# Side-chain replacements in a minibinder against FidL

Our target is FidL, from Providencia.

Target sequence: MAIAVASFYFFHSKYSIPNNCHGVINFTNNEAEEELIYGRVSVIYHLVNDNKYIVNEYGTVHNNNKSYTMDRVLTLTIQGKTKDDAIIFKKGKVELNATDNVPPDISAYLAGNHDLLFYKFTLLKDNLWSISDVKRVVFVCQSE

Starting binder sequence: MIITFKYEGGKVVEPSFEVDVDEEVAEKLVEIQKALARANGDDKRTYKIETDDEGITIKIKKN

In silico complex, binder last:
Amino acid sequence: MAIAVASFYFFHSKYSIPNNCHGVINFTNNEAEEELIYGRVSVIYHLVNDNKYIVNEYGTVHNNNKSYTMDRVLTLTIQGKTKDDAIIFKKGKVELNATDNVPPDISAYLAGNHDLLFYKFTLLKDNLWSISDVKRVVFVCQSE
Amino acid sequence: MIITFKYEGGKVVEPSFEVDVDEEVAEKLVEIQKALARANGDDKRTYKIETDDEGITIKIKKN
Repeated sequence: MAIAVASFYFFHSKYSIPNNCHGVINFTNNEAEEELIYGRVSVIYHLVNDNKYIVNEYGTVHNNNKSYTMDRVLTLTIQGKTKDDAIIFKKGKVELNATDNVPPDISAYLAGNHDLLFYKFTLLKDNLWSISDVKRVVFVCQSE
Repeated sequence: MIITFKYEGGKVVEPSFEVDVDEEVAEKLVEIQKALARANGDDKRTYKIETDDEGITIKIKKN
């Protein structure tokens, strides 16, 4: 019975994507002599029901001498995949946790305005994954 | 080795991230980025690779 259950589960995996994946994004604006915006944010993807990622974003965002806490949750719901094996995600509303105090204008500056994301997951080595969109590698994270 | 990815030439915040990986993984990441650049059309140089004593930086141009 245990062998049959394991085989059944293996054959029902529809997408080759990690159950969880954790990494860190550093960012900075590149415009010299303007307000400096930079940060370091821990990002965790957690797969739920094989059909969506809950994405937790936690870290620090700086605007010159001011610092803010980013603490928020984004849902990415799987809509299908392209012929090139990119997964189509519908981006849900961003839910702010109580400690998130990033100003709205900085949040808008950091966020994209696209409702759909096209991500390709590539296993690099062991439990290390790259996530890319159509133009670039967007994230590298480790599953555990 | 440290590999850094960043956008170049935009007015929007350009995310960068750094990963400390072995040479095999670094080569895979470079090849993935090269493949993405080729797939995005006939642009001759949509990225630039810079190497120094600290590692590799991949700069990706906006249209």

Every structure and outcome here is a computed prediction, untested by experiment.

## K11H

We begin with K11H, which yields a binder predicted to be about as tight as the starting design. The binder's K11 sits in a loop and only grazes the target's E31 and Y109. Histidine is just as peripheral, brushing target E33 and Y109, so the positive charge apparently contributes little. The starting design remains the current lead.

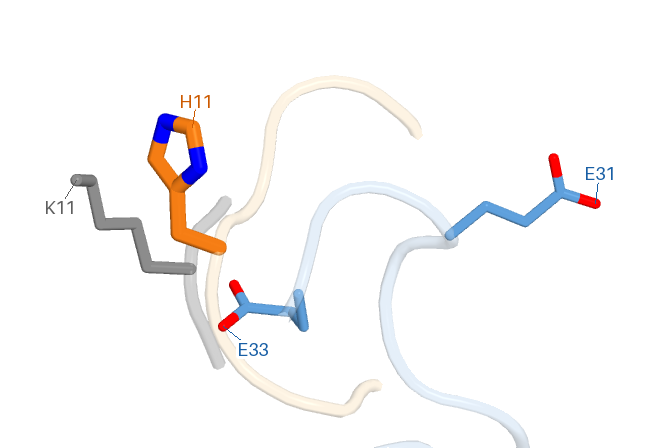
K11H, with the old side chain in gray, the new one in orange, and target residues E31 and E33 in blue. Throughout, dashed lines are the polar contacts of just the one model drawn; the discussion ignores those that don't recur across predictions.

## I32R

Predicted binding strength for the I32R mutant is lower than for the current lead. From the binder's helix, I32 rests against the target's T122. Arginine trades that contact for a hydrogen bond to target S132, but brings a positive charge close to target K120. Repulsion and lost packing probably outweigh the new bond, and isoleucine stays.

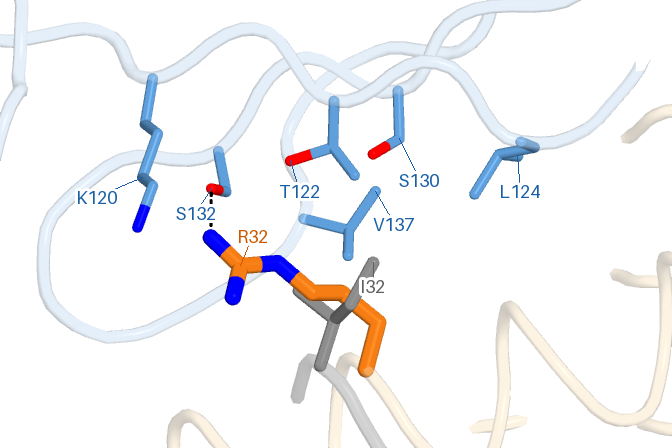
I32R among target residues K120, T122, L124 and S132.

## L29F

In this model, L29F appears to leave the binder far worse at binding FidL. The helix residue L29 nestles among the target's L124, V137 and V140, a hydrophobic patch well suited to leucine. The mutant cannot be placed reliably on the target, so we have no new contacts to examine. Perhaps the rigid ring is too bulky. We keep leucine.

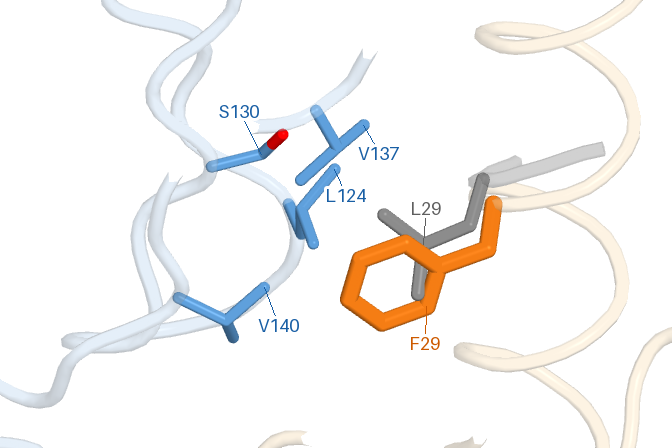
L29F with target residues L124, S130, V137 and V140.

## V13L

The V13L replacement greatly increases the binder's predicted affinity. In the binder's second strand, both valine and leucine lie against the target's N29 and Y109. The contacts change farther along: binder F17 now meets target I25, and binder E18 both leans on target V24 and pairs with its backbone. The longer side chain may let the whole strand settle against the target's strand. This mutant becomes the current lead.

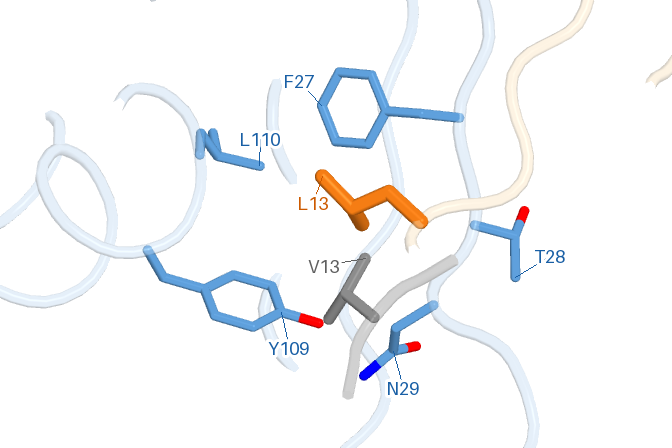
V13L, with the old binder overlaid on the new pose, near target residues F27, N29, Y109 and L110.

## L36M

Applied to the current lead, L36M yields a looser binder in the prediction. On the binder's helix, L36 lies along the target loop formed by V134, K135 and R136. Methionine keeps the latter two and reaches target S132, but gives up V134. Branched leucine may fit this loop more snugly than a flexible chain, and it stays.

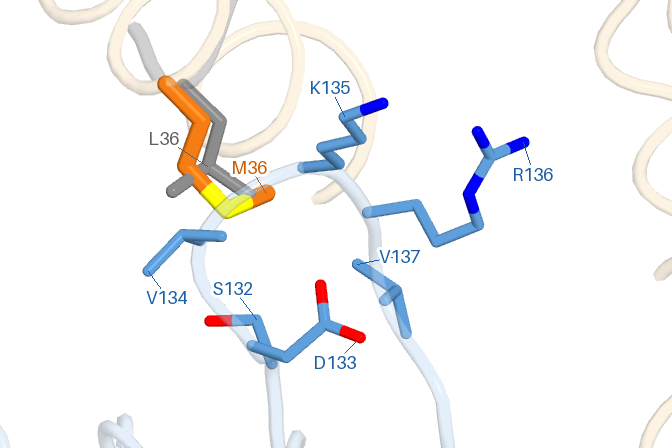
L36M beside target residues S132, V134, K135 and R136.

## L36F

Computed binding for the L36F mutant is far weaker than for the current lead. The ring keeps leucine's partners and adds target S132, and some contacts appear elsewhere. However, binder F17 leaves target I25, and binder E18 loses its hold on target V24, undoing what came with V13L. Accommodating the ring may shift the binder at the strand's expense. We set it aside.

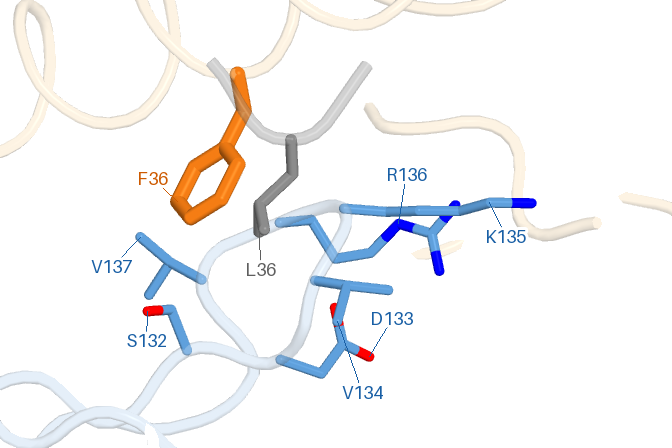
L36F against the target stretch from S132 to V137.

## Q33N

With Q33N, the modelled binder appears much worse at binding. The helix residue Q33 lies against the target's R136 and hydrogen-bonds to the backbone of target V137. Asparagine, one carbon shorter, keeps that bond and rests on V137 instead. So modest a change in contacts does not explain so large a loss. Glutamine stays.

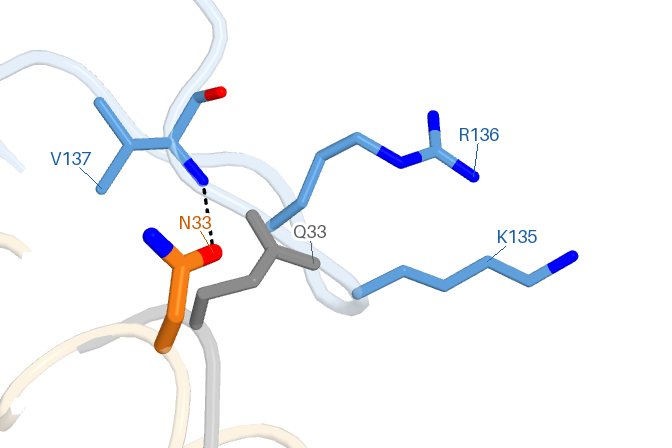
Q33N beside target residues K135, R136 and V137.

## K11V

The K11V replacement leaves predicted affinity essentially unaltered. In the current lead, this loop lysine just skims the target's N30 and E31, and valine makes no lasting contact. Elsewhere some strand pairing is lost, while other contacts form, including binder L13 with target I37. These shifts may cancel out, and the lead is unchanged.

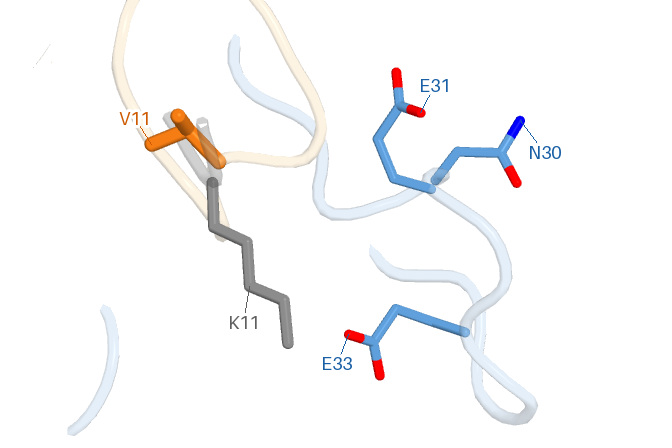
K11V near target residues N30, E31 and E33.

## L36E

L36E yields what is predicted to be a far looser binder. Glutamate forms a salt bridge with the target's K120 and a hydrogen bond to its S132, which sounds attractive. But leucine's packing along target V134, K135 and R136 is gone, as are the binder's strand contacts with target V24 and I25. The polar gains apparently cannot repay those losses, so we retain leucine.

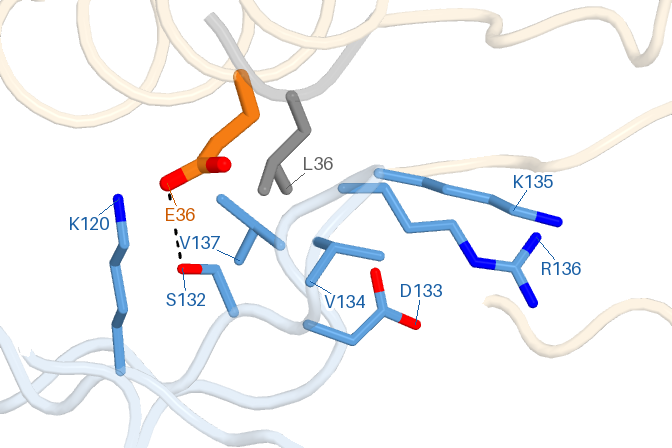
L36E with target K120 and the stretch from S132 to V137.

## D20P

Modelled binding strength for the D20P mutant is higher than for the current lead. The binder's D20, in the loop after its second strand, has no stable partner on FidL, whereas proline rests against target Q142. Binder V19 also gains contact with target C141, and binder E24 forms a salt bridge with target K125. Proline restricts the backbone and may hold this loop in a useful shape. The current lead is now V13L+D20P.

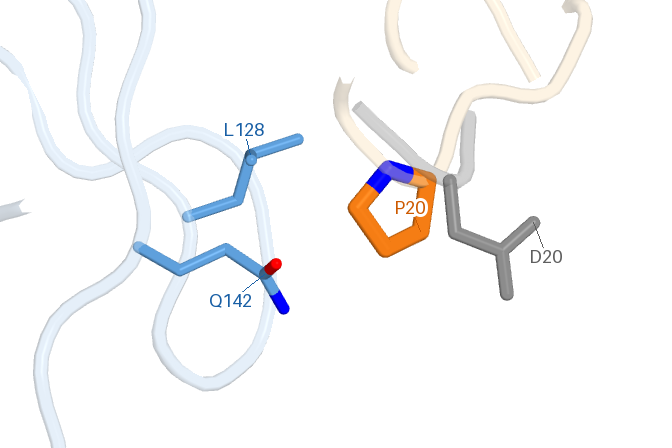
D20P with target residues L128 and Q142.

## Y7N

In this model, Y7N appears to leave the binder worse at binding. The side chain of Y7, in the binder's first strand, only brushes the target's R136, and asparagine makes no sustained contact. That small difference hardly accounts for the result, though the ring might also support the binder's own fold. Tyrosine stays.

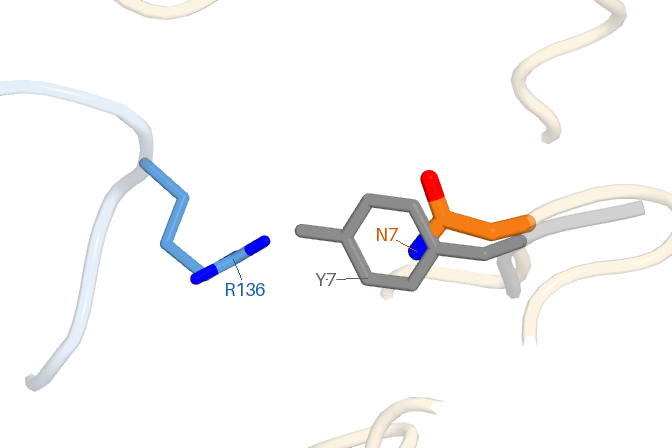
Y7N near target residue R136.

## P15I

The P15I replacement makes no real difference to computed affinity. In the binder's second strand, P15 lightly touches the target's N26 and F27. Isoleucine settles against target I25, but binder L13 loses its contacts with target N29 and Y109. It looks like an even trade, and we keep proline.

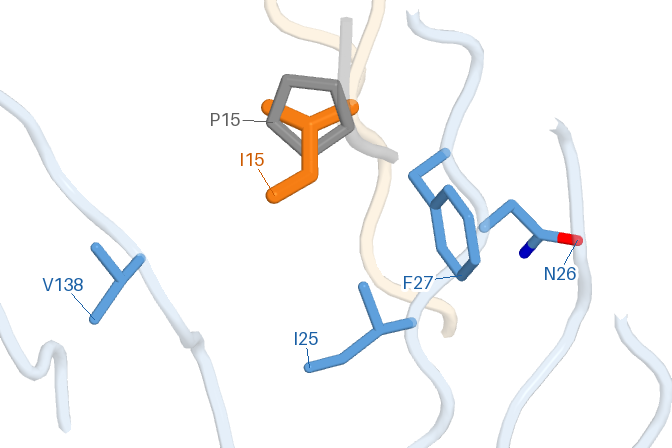
P15I among target residues I25, N26, F27 and V138.

## G10E

Applied to the current lead, G10E yields a binder predicted to be tighter. The backbone of this loop glycine already hydrogen-bonds to the target's N30. Glutamate preserves that bond and adds a salt bridge to target R136, which plausibly anchors the loop.

Around it, binder Y7 now presses against that arginine, binder V12 pairs with the backbone of target N30, and binder P15 meets target I25. We carry V13L+D20P+G10E forward.

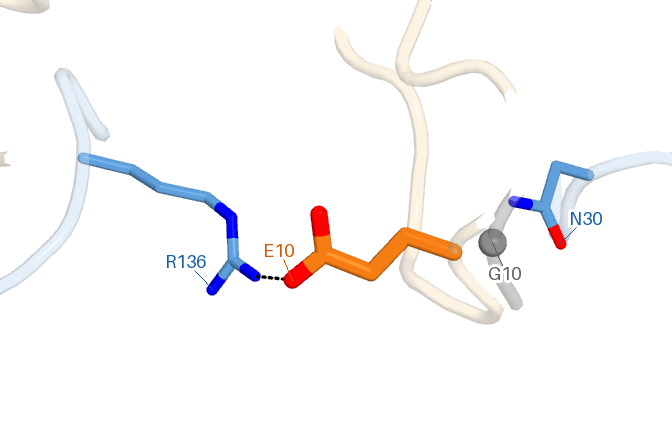
G10E with target residues N30 and R136.

## P15Y

Predicted binding for the P15Y mutant is weaker than for the current lead. Where proline rests on the target's I25, tyrosine reaches target F27 and R136 and hydrogen-bonds to the backbone of target V137. Meanwhile, binder E10 loses its salt bridge, and binder Y7 lets go of target N30 and R136. The large ring seems to compete with them for the arginine, so proline stays.

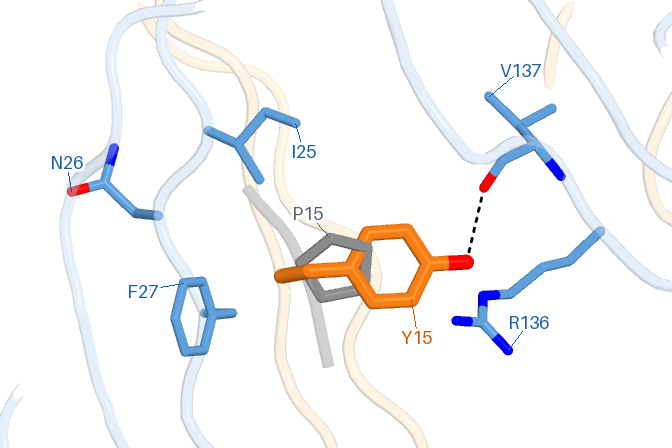
P15Y among target residues I25, F27, R136 and V137.

## Q33D

Q33D appears to leave the modelled binder no better or worse at binding. Glutamine's packing and its hydrogen bond to target V137 disappear, and aspartate only grazes target K135 and R136. Binder F17 gains contact with target V137, while binder R45 comes near the like-charged target R136.

Aspartate is about the size of asparagine, so shortening alone cannot explain Q33N. A negative charge may compensate beside this basic loop, but the two mutants also come from different leads. We keep glutamine.

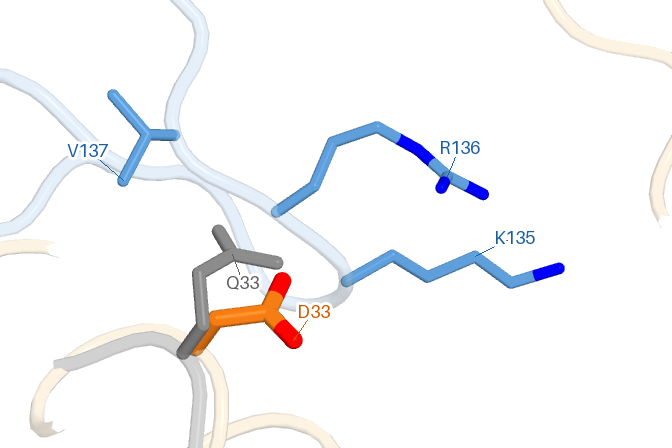
Q33D beside target residues K135, R136 and V137.

## I2H

The I2H replacement does not appreciably alter expected affinity. At this position in the binder's first strand, either side chain makes only glancing contact with the target's N26. Binder F17 picks up target V137, while binder V12 loses its backbone pairing with target N30. The current lead stands.

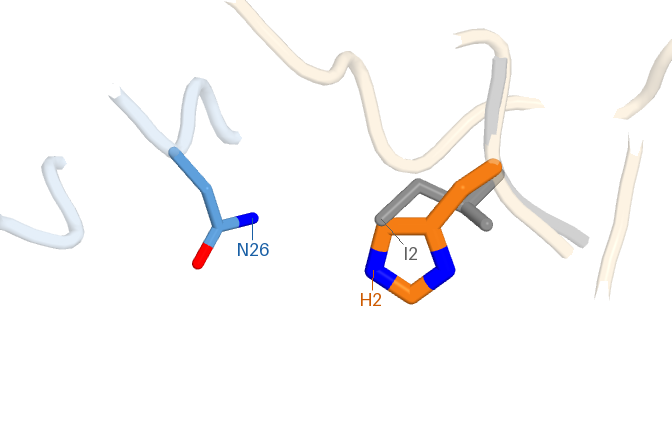
I2H near target residue N26.

## K6R

K6R yields a binder predicted to be roughly equivalent to the current lead. Neither lysine nor arginine engages FidL consistently from this spot in the first strand, and the charge is conserved. The backbone bond between binder V12 and target N30 drops out without evident cost. Lysine stays.

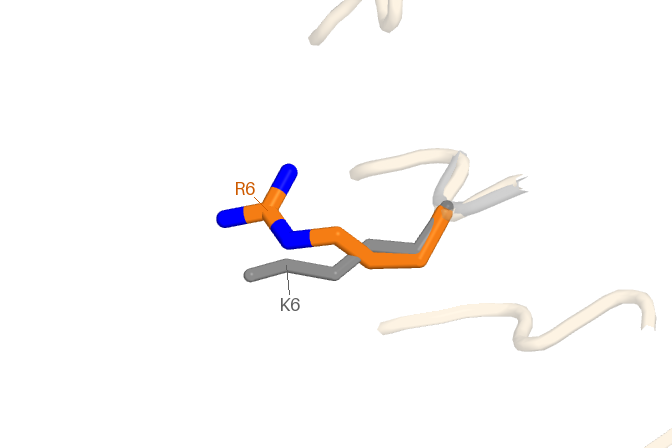
K6R, with no target residue close enough to be drawn.

## G10E+V13L+D20P

The best design overall carries G10E+V13L+D20P. It is predicted to bind far better than the starting design, and its interface is modelled with confidence.

Final binder sequence: MIITFKYEGEKVLEPSFEVPVDEEVAEKLVEIQKALARANGDDKRTYKIETDDEGITIKIKKN

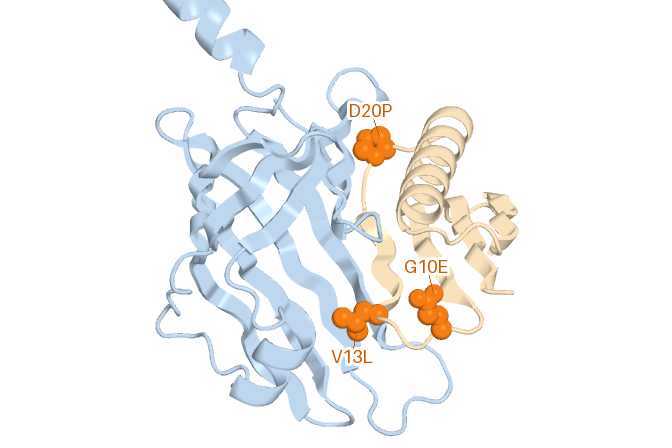
The final complex, with FidL in pale blue, the binder in pale orange, and the side chains of G10E, V13L and D20P as orange spheres.

So what does FidL want from a binder? The predictions favor a strand laid alongside its own, with binder V12, E14, S16 and E18 pairing with the backbones of target N30, T28, N26 and V24. Hydrophobic side chains accompany that pairing: leucine at binder position 13 against target Y109, and binder F17 against target I25 and V138 to V140. On either side, they favor glutamate at position 10 for target R136, and proline at 20 for target Q142.

On the binder's helix, the predictions favor branched aliphatic residues: leucine at 29 for target L124, V137 and V140, isoleucine at 32 for target T122, and leucine at 36 for the target loop from V134 to R136. Position 33 accepts glutamine or aspartate, while the replacements tried at 2, 6 and 11 matter little.

They disfavor phenylalanine at binder position 29, arginine at 32, asparagine at 7 or 33, tyrosine at 15, and methionine, phenylalanine or glutamate at 36. Several of these make appealing new contacts, so weigh each local gain against what the rest of the interface gives up.